# Minibinder mutations against a Micrococcaceae PKD domain-containing protein

The target is a PKD domain-containing protein from Micrococcaceae.

Target sequence: MQRQFESLPVNAGSVVAQPSPHTLRGAETNFYADAAEQQFDVTMFGQKVHVVATPAQYTWTYGDGTVLGPQPSMGGPLPQERWGEKTRTSHAYATTGDFQIVLTTSFQGTYSVNSGPPLPIPGQGQFSAPPQTISVWRSITRNYADDCNQNPQGQGCPGVPSVP

Starting binder sequence: MKKYYIYIQAKGDYTLEEVMVGSISEAARKGLVPVKIYDENGNLLNLSEKEKKELLPVASILAREALKEDPDAKSQVIELEVD

Here is the predicted structure of the unmutated complex.
Amino acid sequence: MQRQFESLPVNAGSVVAQPSPHTLRGAETNFYADAAEQQFDVTMFGQKVHVVATPAQYTWTYGDGTVLGPQPSMGGPLPQERWGEKTRTSHAYATTGDFQIVLTTSFQGTYSVNSGPPLPIPGQGQFSAPPQTISVWRSITRNYADDCNQNPQGQGCPGVPSVP
Amino acid sequence: MKKYYIYIQAKGDYTLEEVMVGSISEAARKGLVPVKIYDENGNLLNLSEKEKKELLPVASILAREALKEDPDAKSQVIELEVD
Repeated sequence: MQRQFESLPVNAGSVVAQPSPHTLRGAETNFYADAAEQQFDVTMFGQKVHVVATPAQYTWTYGDGTVLGPQPSMGGPLPQERWGEKTRTSHAYATTGDFQIVLTTSFQGTYSVNSGPPLPIPGQGQFSAPPQTISVWRSITRNYADDCNQNPQGQGCPGVPSVP
Repeated sequence: MKKYYIYIQAKGDYTLEEVMVGSISEAARKGLVPVKIYDENGNLLNLSEKEKKELLPVASILAREALKEDPDAKSQVIELEVD
């Protein structure tokens, strides 16, 4: 059963990043997934077998050497006004560049033979989502802009040289 | 390297904090926060909706951080650059 379970086309879930596809160096990027229970009907040894795969644990490989998990949270979305806040599954990158995020989801399985009672499949099946790229940018913020529509030459307005 | 200047200004007599309940993208769509995006030389850009959707959420994070230091601000210029 375990070998057959590992060969099923189980969807690990999709990874979502907030923000995406770009984020800021040093800011928390919220990563979450939508993993879900899945069911399969297969034939084994001439018998009809119904398999239920249930997500149980998540491992996040953030692409910069940081790994979170295995642990039970797939995270969840933040409203956009809270983007940048730390979550259970968020990550802050220390350098700029492009990073590959990989989610590995561990599933527990049960099987039923010919509509019989469900029996546990020993062990867990691990399935990885396709890698997703996040591009990490840096900022140089000028926080002292006047009304640049009324005074385009004001301190901090676009194209106006900074005063040392 | 790509560099953008993003100018945001609260409409009317409001502060940015008063009108940016959600994000720059949401406030701009509602007409509460006019947004202008410039290149490194100060030239106004006419970005596509796709490009704005990718850029403005990042700018929103910076704007909220900056408002903690100046909560009465009516406008900001945000510089973003990619190595």

All structures and binding outcomes here are computational predictions, not measurements.

## V82K

The first candidate puts lysine in place of V82, which sits on the binder's third strand and rests against target W137. In the V82K variant, the interaction with the target is predicted to weaken, and the starting design remains the parent sequence. No reliable bound structure emerges, so the new contacts are unknown. A flexible, charged side chain is plausibly a poor substitute for compact valine beside this tryptophan.

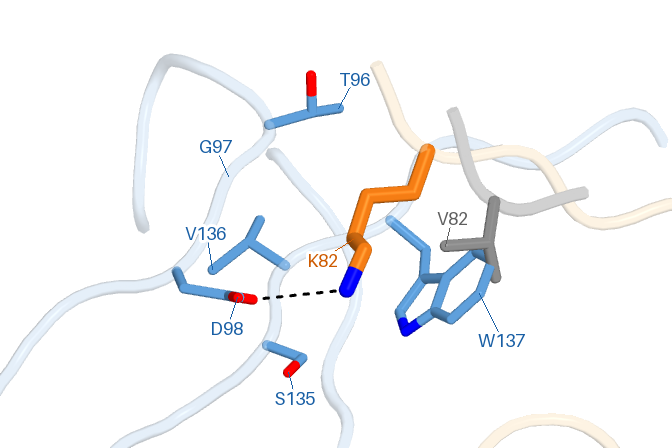
V82K near target T96, V136 and W137, with the old side chain in gray, the new one in orange and target residues in blue. These views use one predicted model apiece and draw its polar contacts as dashes; the description keeps to bonds found in a majority of the models.

## E79D

On the same strand, binder E79 pairs its backbone with target I140, packs against that residue and forms a salt bridge with target R142. The complex formed by the target and the binder bearing E79D is likely looser than with the parent sequence, so the mutation is dropped. The candidate's position on the target is uncertain. Aspartate keeps the charge but is one carbon shorter, which suggests that reach matters here.

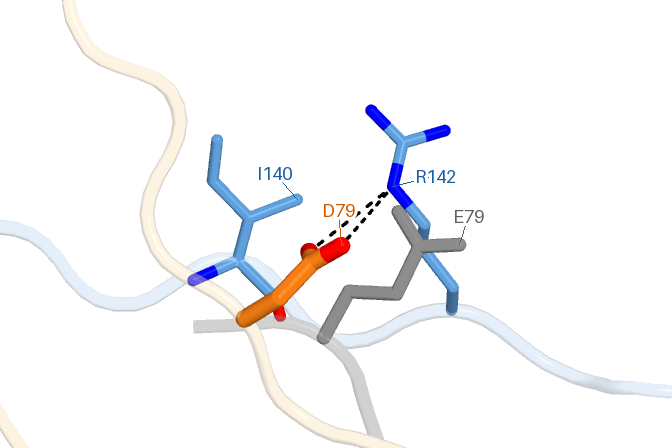
E79D with target I140 and R142.

## P57D

P57, in the binder's second helix, lies against target W83. If P57D is engineered into this binder, the target is expected to find it a far tighter partner, and this candidate becomes the parent sequence.

D57 keeps the W83 contact and adds a hydrogen bond to target Q80. Farther away, binder K74 and S75 gain hydrogen bonds to the backbone of target Y144, binder Y7 trades a hydrogen bond to target C148 for packing on P158, and binder E79 stops packing against target I140. The new bond to Q80 probably helps, as may removing a proline from a helix.

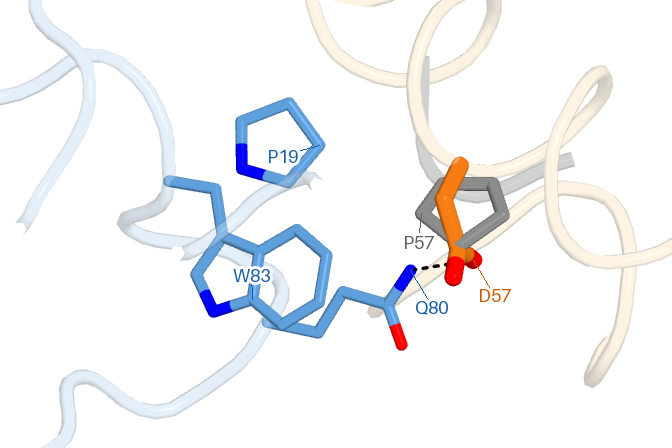
P57D with target P19, Q80 and W83.

## K74L

K74, on the binder's third strand, pairs its backbone with target Y144 and touches target A145. Introduced into this binder, K74L is a large predicted setback for binding and is not kept. The candidate cannot be placed on the target with confidence. Lysine's charge may suit the nearby acidic target residues D146 and D147, whereas leucine offers them no polar partner.

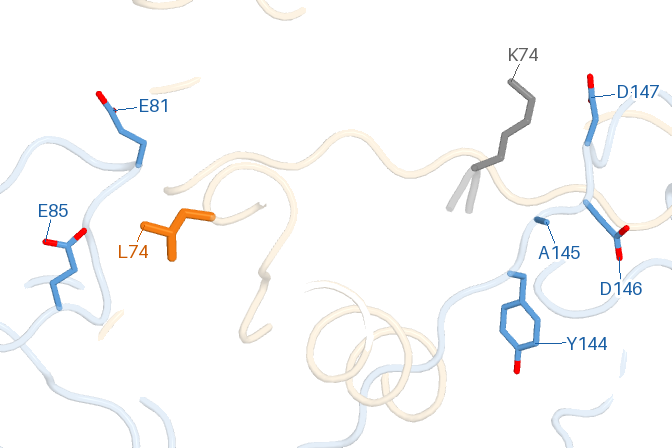
K74L laid onto the parent sequence's pose, with target Y144, A145, D146 and D147.

## A66T

A66, in the binder's second helix, contacts target T141 and hydrogen-bonds through its backbone to target N143. Once A66T is made, the modelled interaction with the target is strengthened, and the mutation joins P57D in the parent sequence.

T66 keeps both contacts. Binder V58 shifts from target P19 to T23, binder S75 loses a hydrogen bond to target Y144, and binder I78 loses contact with T141. The larger threonine may fill the space beside T141 better, though the contacts do not clearly explain the gain.

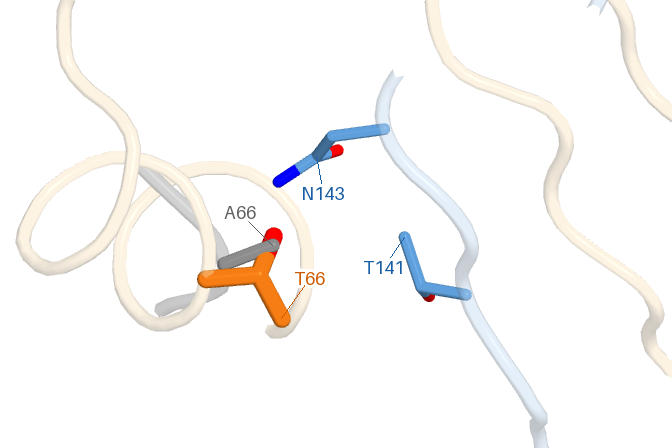
A66T with target T141 and N143.

## Y5R

In the parent sequence, Y5 on the binder's first strand has no consistent contact with the target. Bearing the Y5R substitution, the binder is predicted to bind with about the same strength, so tyrosine stays. R5 hydrogen-bonds to target S162, while binder Q9 and V58 gain contacts with target D147 and P19, respectively. A bond between a flexible side chain and a loop may be worth little when water competes for both.

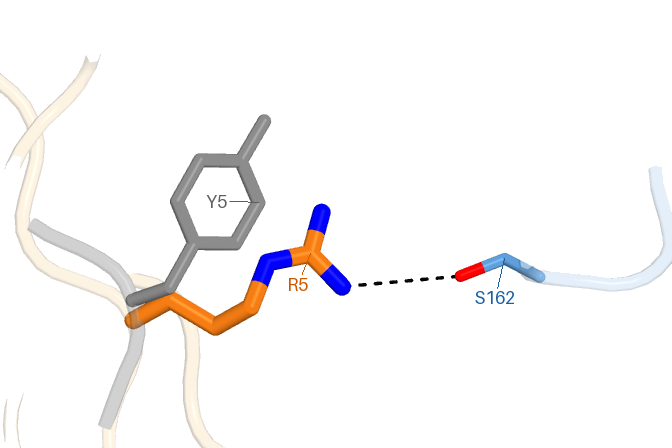
Y5R with target S162.

## L62A

L62 extends from the binder's second helix onto target strand residues S139 and T141. In the L62A variant, the computed interaction with the target is stronger, and the mutation is carried forward.

A62 only grazes target L24, S139 and T141. However, binder I78 and E79 regain their packing on target T141 and I140, and binder Q9 hydrogen-bonds to target D147, while binder R64 loses a bond to the backbone of target E81. Leucine may have crowded this small, polar patch, with alanine letting the binder's third strand settle closer.

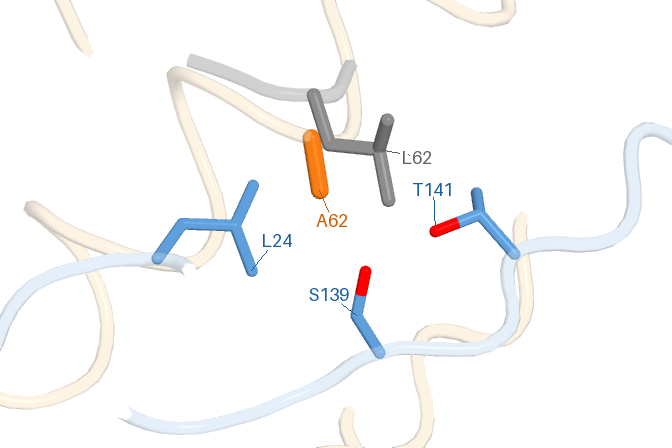
L62A with target L24, S139 and T141.

## S75V

S75, on the binder's third strand, makes a backbone hydrogen bond with target Y144. The complex with the binder bearing S75V is likely no different in strength from that with the parent sequence, which keeps serine. V75 retains the bond and adds packing against target Y144 and G156. The backbone pairing, available to either residue, seems to matter more than the extra nonpolar contact.

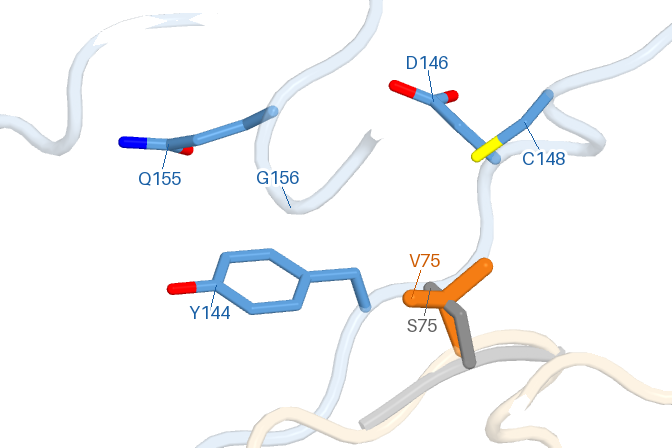
S75V with target Y144, D146 and G156.

## D83W

The binder's C-terminal residue, D83, forms a salt bridge with target R138. If D83W is engineered into this binder, the target is predicted to find it a looser partner, and aspartate is retained.

The new tryptophan packs against and hydrogen-bonds to target T96, but the salt bridge is gone. Binder K2 and Y4 also lose contact with target W137, as does binder K74 with target D146. The T96 contacts apparently cannot repay these losses.

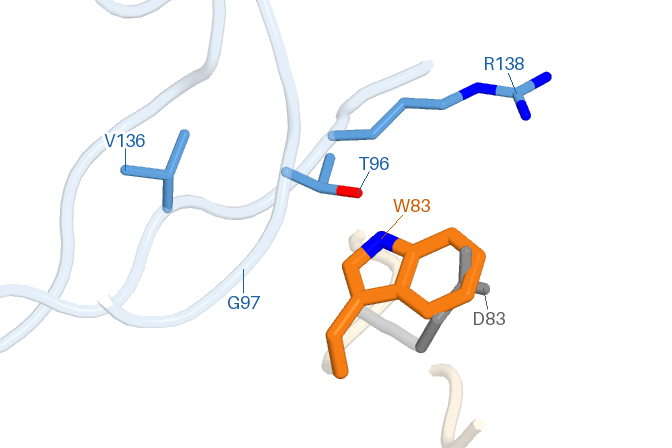
D83W with target T96, V136 and R138.

## L55P

L55, in the binder's second helix, leans on target W137. Introduced into this binder, L55P is a major setback for predicted binding and is discarded. P55 hardly reaches W137. Binder V58 picks up contact with that ring, but binder K2 loses it, and binder Y7 leaves target P158. Proline has less reach than leucine and no backbone amide hydrogen, so it probably both thins the packing and disturbs the helix.

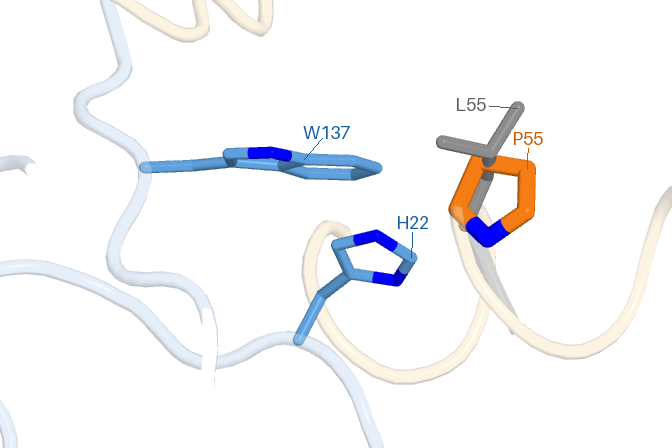
L55P with target H22 and W137.

## V77E

V77, on the binder's third strand, pairs its backbone with target R142 and packs against target Y144 and G156. Once V77E is made, the modelled interaction is preserved much as in the parent sequence, which stays unchanged. E77 keeps the backbone bond and exchanges the packing for a salt bridge with R142. Either the two balance out, or neither contributes much.

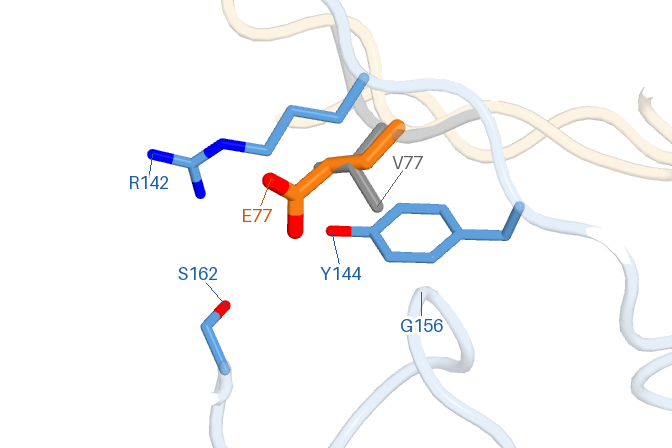
V77E with target R142, Y144 and G156.

## K2L

K2, on the binder's first strand, lies against target W137. Bearing the K2L substitution, the binder is expected to bind with essentially unchanged strength, and the mutation is not adopted. L2 touches the same ring, while binder Q9 loses its hydrogen bond to target D147. Lysine's hydrocarbon stem presumably already supplies what leucine offers here.

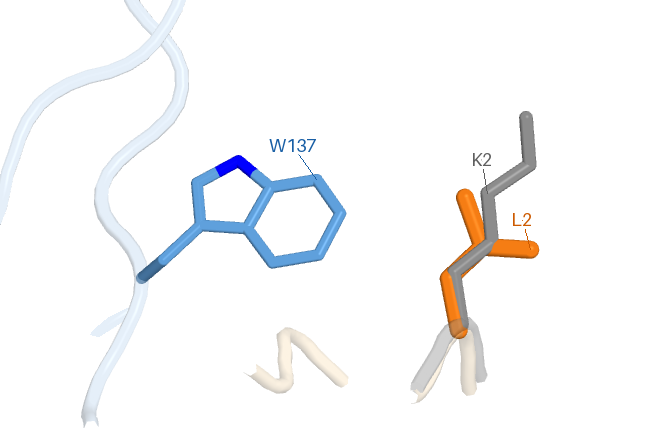
K2L with target W137.

## I78Q

I78, on the binder's third strand, contacts target T141. In the I78Q variant, the predicted interaction with the target is preserved, and the parent sequence keeps isoleucine.

Q78 still touches T141 and adds a hydrogen bond to target S139, and binder D83 gains one to target T96. Meanwhile, binder Q9 loses its bond to target D147 and binder Q76 its packing on target N143. This hydroxyl-bearing surface seems to accept either side chain, with gains and losses roughly cancelling.

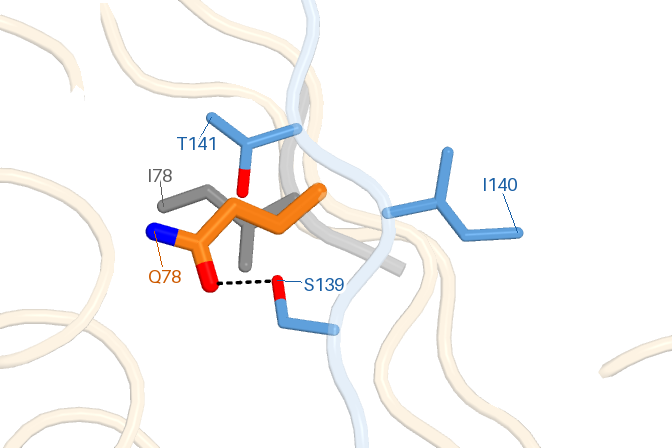
I78Q with target S139, I140 and T141.

## E81L

Binder E81, on the third strand, engages target R138 through backbone pairing, packing and a salt bridge. The complex with the binder bearing E81L is likely far looser than with the parent sequence, so the mutation is rejected.

L81 keeps the backbone bond and packing and also reaches target I140, but it cannot form the salt bridge. Binder S75 gains a bond to target D146, while binder Q9, L55 and R64 lose contacts with target C148, W137 and Q80, respectively. Together with D83W, this suggests that R138 needs acidic partners more than added nonpolar surface nearby.

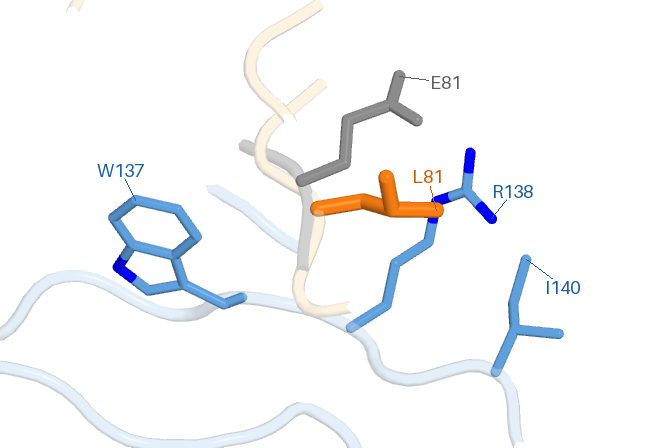
Binder E81L with target W137, R138 and I140.

## V77A

This candidate shortens binder V77, which pairs with the backbone of target R142 and touches target Y144 and G156. Introduced into this binder, V77A is a neutral change for predicted binding, and valine stays. A77 keeps only the backbone bond. Since valine, glutamate and alanine fare alike, the backbone probably does most of the work at this position.

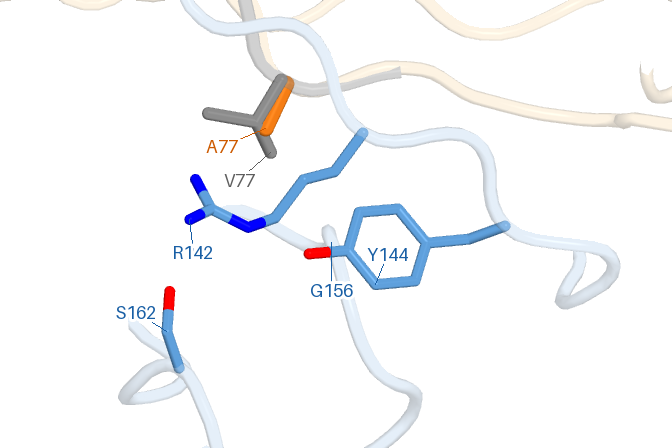
V77A with target R142, Y144 and G156.

## D70K

D70, in the loop before the binder's third strand, touches target N143. Once D70K is made, the computed interaction remains about that of the parent sequence, and the mutation is not carried forward. K70 still touches N143, and binder Y7 shifts from target C157 to C148. The charge reversal likely matters little because the partner is an uncharged amide.

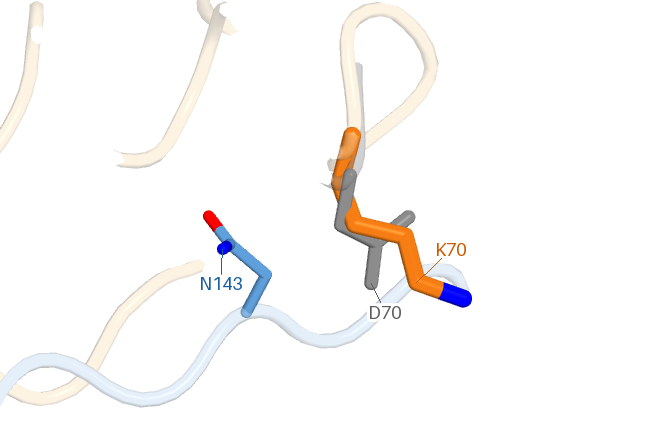
D70K with target N143.

## P57D, L62A and A66T together

The best design overall carries P57D, L62A and A66T, all in the second helix. It is predicted to bind far better than the starting design, and its interface is modelled with confidence.

Final binder sequence: MKKYYIYIQAKGDYTLEEVMVGSISEAARKGLVPVKIYDENGNLLNLSEKEKKELLDVASIAARETLKEDPDAKSQVIELEVD

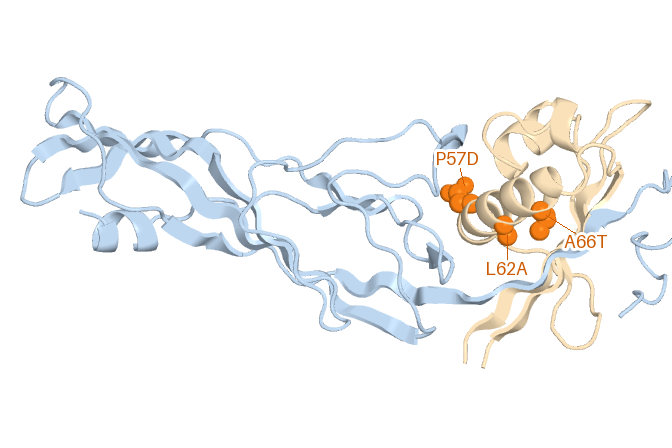
The final complex, with the target in pale blue, the binder in pale orange and the side chains that differ from the start as orange spheres.

## What this target wants from a binder

The predictions favor a binder strand, here positions 74 to 81, whose backbone pairs with the target from R138 to Y144. Charge along and just beyond this strand appears important. The favored residues are glutamate at binder 79 for target R142, acidic side chains at binder 81 and 83 for target R138, and lysine at binder 74 near target D146 and D147. Around target W137, the predictions favor keeping the nonpolar binder residues L55 and V82.

On the binder's second helix, they favor aspartate at 57 facing target Q80 and W83, a small side chain at 62 over target S139 and T141, and threonine at 66 beside T141. Binder positions 2, 5, 70, 75, 77 and 78 tolerate the mutations tried, and new contacts there bring no clear predicted gain.

The changes that the predictions disfavor are proline at helix positions 55 and 57, lysine at 82, a shorter acid at 79, and hydrophobic replacements for the charges at 74, 81 and 83.